The target is a uracil-DNA glycosylase-like domain-containing protein from Phycisphaerae: MESPVMTSEGLADLEADYRKLVSSICGIPSPPQVCFGQGGAAPRVVFVLGLPNGLHPLDPEGQEKFTQLRSAMQLESDDVYITTVIKTLNLASRPPHPADVRRDRPWLERQLSRLAPEAIVAFGPKVGAMLTSGEIQDCGAGQISSVELEGVQGPIPVHMTHEFTVLTRQGRDEAKAREMWSHLRAVMEAVSP

The starting design is a 92-residue minibinder: MPRRREEELEEELEEFEEEDDDDEEEGFVYLFFKADDLLEKFGERAEKILDKKIKKFLKKLKEKGFSEESLEVIRDIWRRWKEFHREKRRRR

Modelled complex:
Amino acid sequence: MESPVMTSEGLADLEADYRKLVSSICGIPSPPQVCFGQGGAAPRVVFVLGLPNGLHPLDPEGQEKFTQLRSAMQLESDDVYITTVIKTLNLASRPPHPADVRRDRPWLERQLSRLAPEAIVAFGPKVGAMLTSGEIQDCGAGQISSVELEGVQGPIPVHMTHEFTVLTRQGRDEAKAREMWSHLRAVMEAVSP
Amino acid sequence: MPRRREEELEEELEEFEEEDDDDEEEGFVYLFFKADDLLEKFGERAEKILDKKIKKFLKKLKEKGFSEESLEVIRDIWRRWKEFHREKRRRR
Repeated sequence: MESPVMTSEGLADLEADYRKLVSSICGIPSPPQVCFGQGGAAPRVVFVLGLPNGLHPLDPEGQEKFTQLRSAMQLESDDVYITTVIKTLNLASRPPHPADVRRDRPWLERQLSRLAPEAIVAFGPKVGAMLTSGEIQDCGAGQISSVELEGVQGPIPVHMTHEFTVLTRQGRDEAKAREMWSHLRAVMEAVSP
Repeated sequence: MPRRREEELEEELEEFEEEDDDDEEEGFVYLFFKADDLLEKFGERAEKILDKKIKKFLKKLKEKGFSEESLEVIRDIWRRWKEFHREKRRRR
């Protein structure tokens, strides 16, 4: 039996180095806003957004909704990790530019290699392509693709769904939220009980 | 005035090659902000110059305590950036 979770120490080093690089580039007097993610050290499912909300993947409303979603999926807090493709708003275009993805995606890939989840969920049709191909293009919600990562046995499935804001006040959409739940049920079936 | 414009581009590349690279910020700037423009303008010539500048930059980061894994991420970014521009040139 092989265990891909022997090296959780590397996430701290990667985040610290990324933060130093961003701080160096920006020349700002305060620490840069870097979000490397949050969650368990050996998650079963990793959730990926496109851009962070400052230092965190989600604002307080989003975090509350994510906790409800995690609970509905019957996952414990240590079973999940949430992160972003683009790790800082200090360097990012809005909307994201392909160069932002090229800069940050290799950091995400190393992060995912260390976390080695059973499945990945991409919130938003463009996030799926950023993750699987590095391109900014629409992918169909409900599609399942995969990524192959250095040091991880076999491809990890990537379940694409609607953007997270369909659950929040800003982008509430009941029909898409129902579709999202069906996509997440497929994730529950793909991961071990 | 094509000769003057071409002459100005050659001078830009020569000046870039001669720049002092002792500052780690310049290497990172070249990777993320200037490299794209230079690769677009000068192609393989810029690649060769940037290879040297990025190698020097990585050495300085190693001296500042960056992990080998982080250095490899930066090497990978540069590798992918070079391939992106090589493909772009092949499609012309």

All structures and binding outcomes here come from computation, and none has been measured. The binder's fourth helix lies along the target's A99–R114 stretch, while its second and third helices and nearby loops meet the target's D17–I25 region. Every replacement is in the binder, and each mutant is compared with the parent sequence, the best design so far.

How does predicted affinity change with F66→K, I77→M and W81→D? F66 rests on the target's D17, K20 and L21, I77 on its P106, and W81 on its A99 and R102.

Result: Predicted affinity falls sharply, and the mutant cannot be placed reliably. Trading two large rings for charges probably costs nonpolar contact.

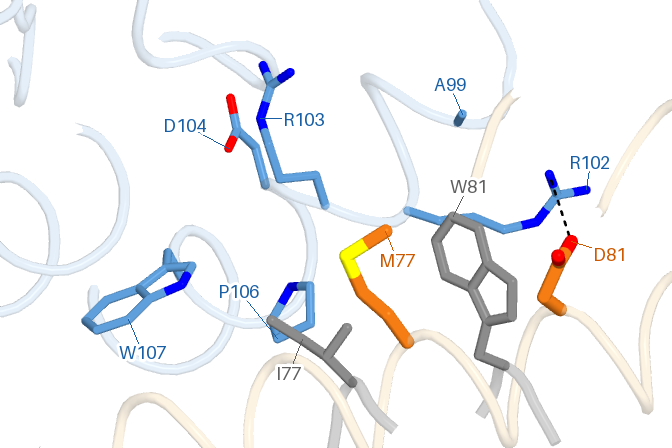
I77→M and W81→D near the target's A99, R102 and P106, with old side chains gray, new ones orange and target residues blue. The close-ups each come from a single predicted structure, whose polar contacts are dashed; a bond that most other predictions lack is treated as absent in the text.

Are E25→H, F28→W and R80→K likely to improve, impair or maintain binding? E25 touches the target's S24 and F28 its L21 and I25, while R80 pairs with its E109 and lies against P106, near the like-charged R105.

Result: They likely maintain it, and the parent stays. H25 has no lasting contact, W28 keeps the old ring's partners, and K80 leaves P106 but keeps the salt bridge. Preserving ring and charge may suffice here.

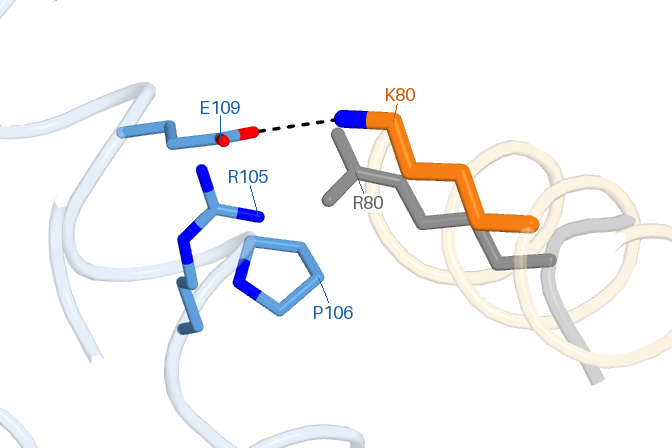
R80→K beside the target's R105, P106 and E109.

Could you say whether E25→K, F33→Y and I77→T favor binding? The old residues touch the target's S24, I25 and P106, respectively.

Result: Yes, the prediction is strongly favorable, and all three pass into the new parent. Y33 lies against the target's A92 and A99 and hydrogen-bonds to its D100 and R103. The binder's I74 also gains contact with the target's W107, and W81 with R103. K25 and T77 touch little, so the new hydroxyl at 33 is a plausible cause, though it is not tested alone.

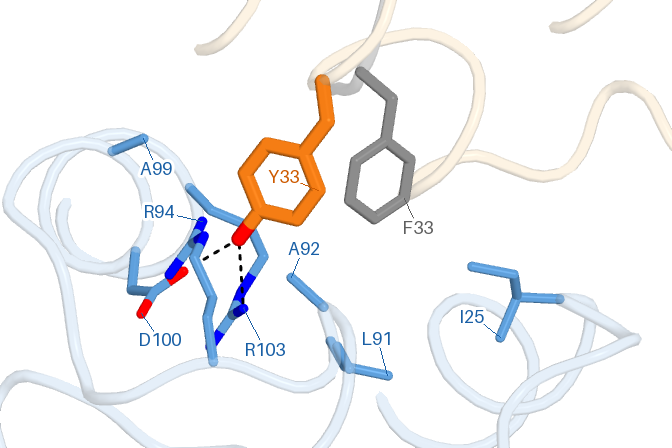
F33→Y among the target's A92, A99, D100 and R103.

What happens to predicted affinity with V29→L, D37→L and F84→Y? V29 meets the target's I25 and L91, F84 meets its R102, and D37 has no regular partner.

Result: Predicted affinity falls. L29 additionally reaches the target's R103 as the binder's W81 loses it, while L37 stays free and Y84 keeps R102. These contacts do not clearly explain the drop.

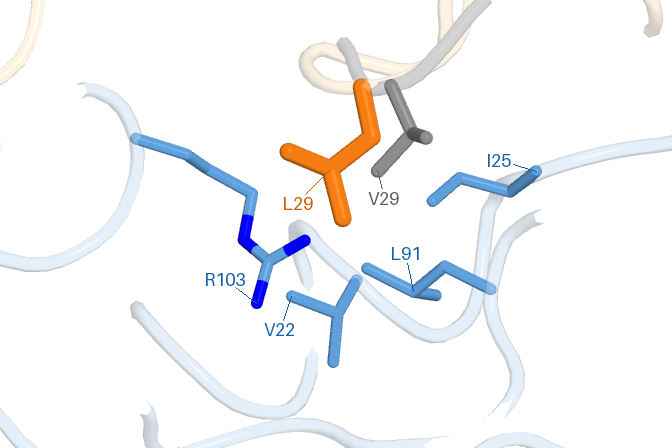
V29→L near the target's V22, I25, L91 and R103.

What is the likely effect of F28→L, E69→R and R80→K? F28 now touches the target's L21 and R103, E69 forms salt bridges with its R110 and R114 near D13, and R80 pairs with its E109.

Result: They likely impair binding severely, leaving no dependable arrangement. K80 was tolerated earlier, so suspicion falls on the lost ring and on placing a positive charge beside two arginines.

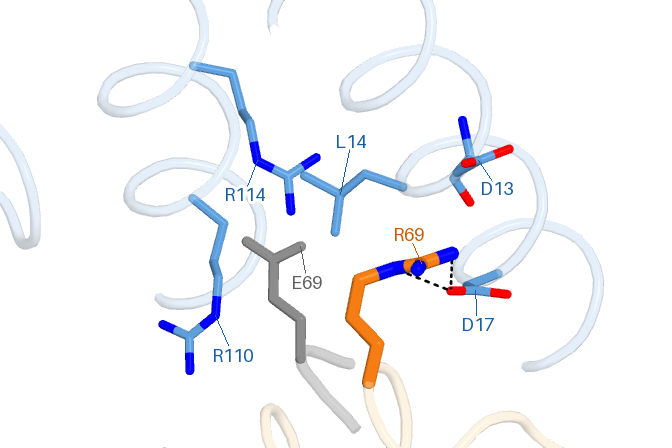
E69→R facing the target's D13, R110 and R114.

Would E24→D, F66→E and R80→I be favorable? E24 grazes the target's S24 and C26, F66 covers its D17, K20 and L21, and R80 meets its P106 and E109.

Result: No, they are predicted to be very unfavorable, and the binder's position becomes uncertain. E66 would bring an acid near the target's D17, and I80 cannot form a salt bridge.

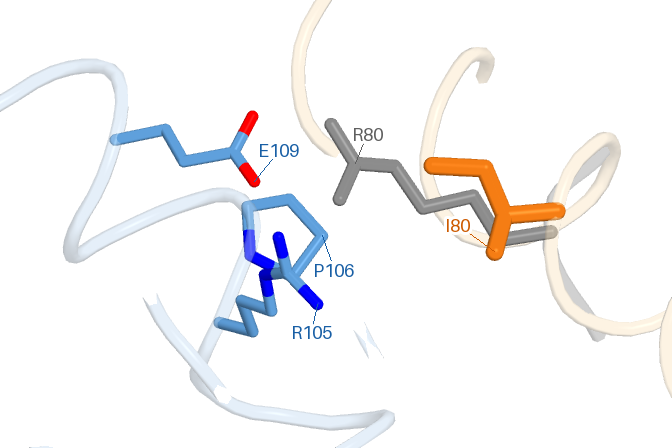
R80→I, overlaid on the parent's pose, by the target's R105, P106 and E109.

How does predicted affinity respond to F28→W, E69→S and I74→F? F28 and I74 share the target's L21, also touching its R103 and W107 respectively, and E69 pairs with its R110 and R114.

Result: Predicted affinity drops steeply, with no trustworthy complex. W28 was accepted in the starting design, so lost charge pairing or crowding by F74 seems more likely to matter.

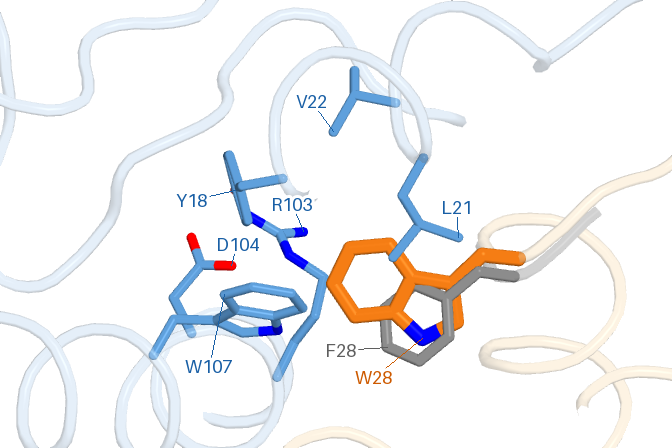
F28→W among the target's L21, V22, R103 and W107.

Should Y33→F, K64→E and F66→V improve, impair or maintain binding? Y33 hydrogen-bonds to the target's D100 and R103, K64 brushes its K20, and F66 covers its D17, K20 and L21.

Result: They likely impair it greatly, and no clear placement emerges. F33 lacks the hydroxyl, but the starting design docks with it, so the much smaller V66 is also suspect.

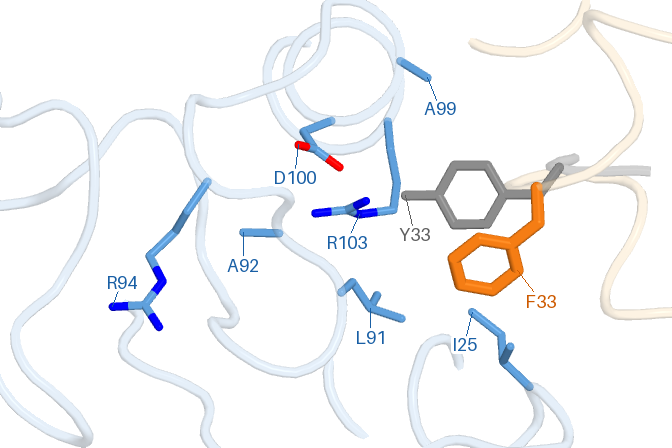
Y33→F near the target's A99, D100 and R103.

May I ask whether S67→K, S70→M and R80→V help? Both serines hydrogen-bond to the target's D17, S70 also touches its W107, and R80 pairs with its E109.

Result: No, predicted binding is far weaker, and the docking is unresolved. Both hydroxyls and a salt bridge disappear, and the longer side chains may not fit around the target's D17.

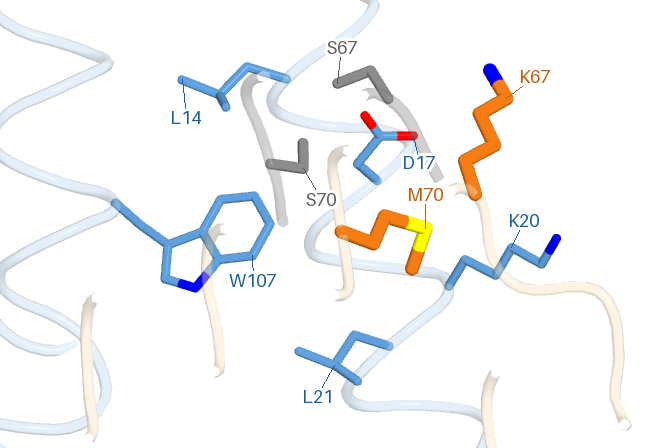
S67→K and S70→M around the target's L14, D17 and W107.

Where does predicted affinity go with F57→M, V73→Y and R80→L? F57 touches the target's L21, V73 nestles among its P106, W107 and R110, and R80 pairs with its E109.

Result: Predicted affinity falls a long way, without a credible fit. Tyrosine may be too bulky for valine's niche, and leucine gives up the charge pair.

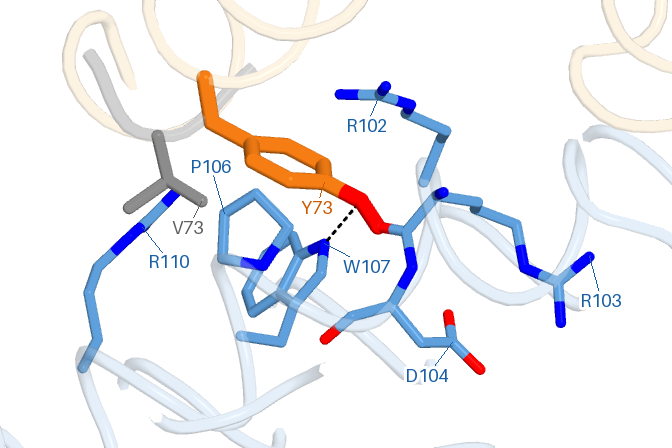
V73→Y against the target's P106, W107 and R110.

What would you expect from Y30→W, S70→I and W81→E? Y30 skims the target's I25, S70 meets its D17 and W107, and W81 spans its A99, R102 and R103.

Result: They likely impair binding heavily, and the pose is in doubt. I70 cannot donate serine's hydrogen bond, and an acid at 81 may be a poor substitute for a broad ring, even beside arginines.

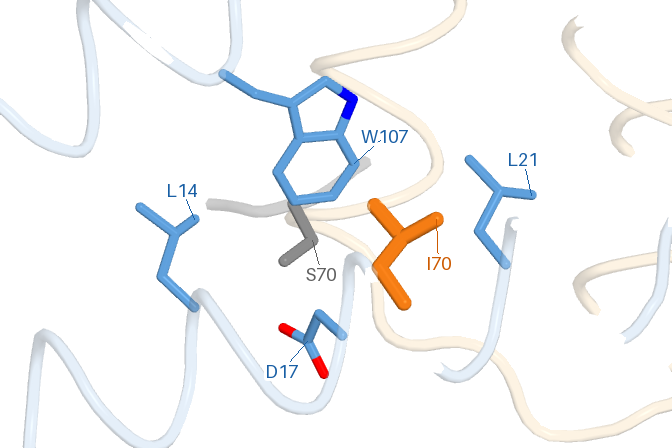
S70→I near the target's L14, D17 and W107.

Do F28→L, F66→H and E69→P favor binding? Both phenylalanines lie on the target's L21, and E69 pairs with its R110 and R114.

Result: No, the prediction is much worse, with no settled orientation. The target's L21 probably loses nonpolar cover, while proline removes the charge and may distort the binder's helix.

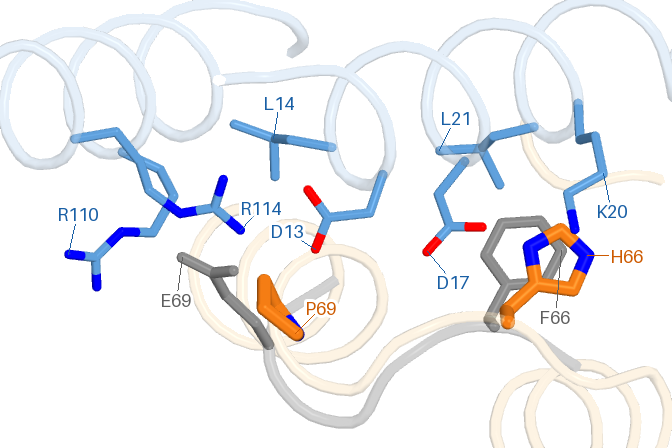
F66→H and E69→P, overlaid on the parent's pose, near the target's D17, L21, R110 and R114.

How is predicted affinity affected by G27→N, F66→Y and S67→T? G27 just reaches the target's S24, F66 covers its D17, K20 and L21, and S67 holds its D17 through backbone and side-chain hydrogen bonds.

Result: Predicted affinity rises, and all three are carried forward. N27 settles against the target's S24 and I25, while Y66 and T67 keep their predecessors' contacts. The binder's L61 takes over from F57 at the target's L21, and I74 leaves the target's W107. Adding contact while preserving ring and hydroxyl may explain the gain.

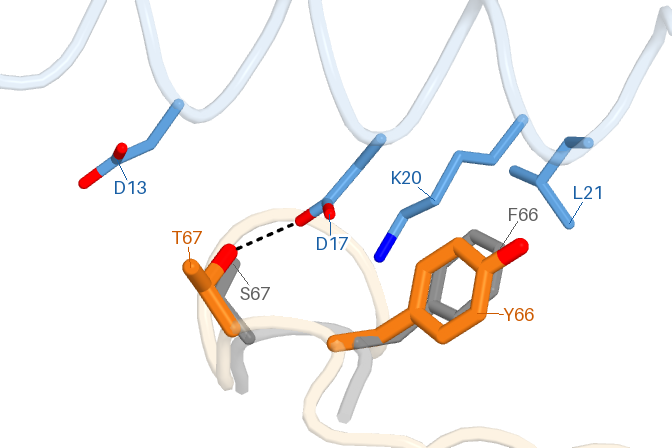
F66→Y and S67→T beside the target's D17, K20 and L21.

Are Y33→F, Y66→R and I74→V likely to strengthen, weaken or maintain binding? Y33 now hydrogen-bonds to the target's R94, D100 and R103, while Y66 and I74 both touch its L21.

Result: They likely weaken it drastically, and the modelled position is unreliable. Lost hydrogen bonds and thinner cover over the target's L21 could both contribute.

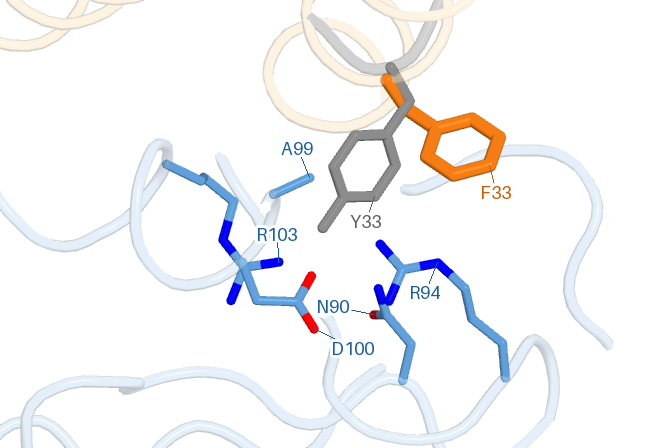
Y33→F, overlaid on the parent's pose, near the target's R94, D100 and R103.

Could you tell me whether F28→Y, T67→I and E69→D are favorable? F28 touches the target's L21 and R103, T67 hydrogen-bonds to its D17, and E69 touches its L14 and pairs with R110 and R114.

Result: No, predicted binding is far poorer. Y28 gains hydrogen bonds to the target's W107 and R103 backbone, but I67 loses those to D17, and the shorter D69 retains only R114. The binder's R80 and W81 also slip off the target's P106 and R103, respectively. The losses apparently outweigh the new bonds.

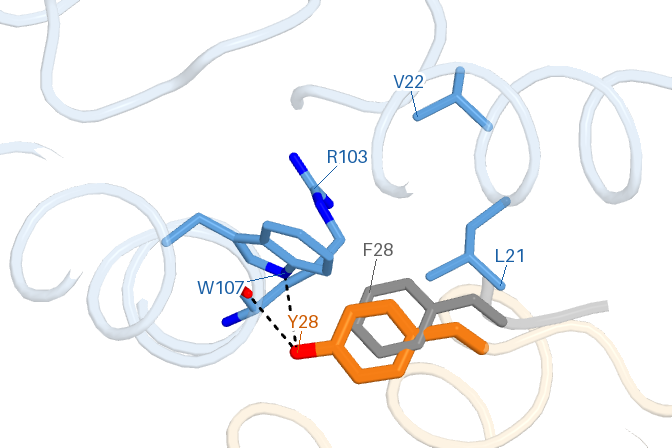
F28→Y among the target's L21, R103 and W107.

The best design overall carries E25→K, G27→N, F33→Y, F66→Y, S67→T and I77→T, and has a confidently modelled interface and far better predicted binding than the start: MPRRREEELEEELEEFEEEDDDDEKENFVYLFYKADDLLEKFGERAEKILDKKIKKFLKKLKEKGYTEESLEVIRDTWRRWKEFHREKRRRR

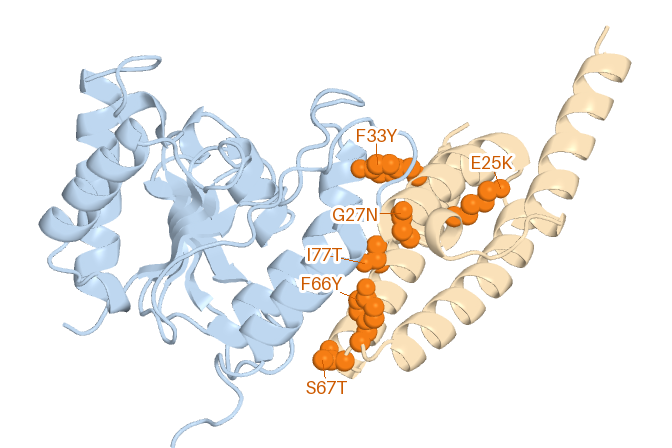
The final complex, with the target pale blue, the binder pale orange and side chains that differ from the start as orange spheres.

Because replacements always come in groups, each position's role is inferred. The predictions favor nonpolar cover for the target's L21, from an aromatic ring at binder position 28, phenylalanine or tyrosine at 66, and L61 and I74. They favor small hydroxyl side chains at 67 and 70 for the target's D17, and tyrosine at 33 for its R94, D100 and R103. On the binder's fourth helix, they favor glutamate at 69 for the target's R110 and R114, compact valine at 73 against its P106 and W107, a positive charge at 80 for its E109, and tryptophan at 81 across its A99, R102 and R103.

The changes to avoid are those seen in mutants with much weaker predicted binding: charged, small or histidine side chains at 66, acids at 81, leucine at 28, bulk at 70, 73 or 74, loss of the hydroxyl at 33 or 67, a shortened, neutral or positive residue at 69, and a nonpolar one at 80.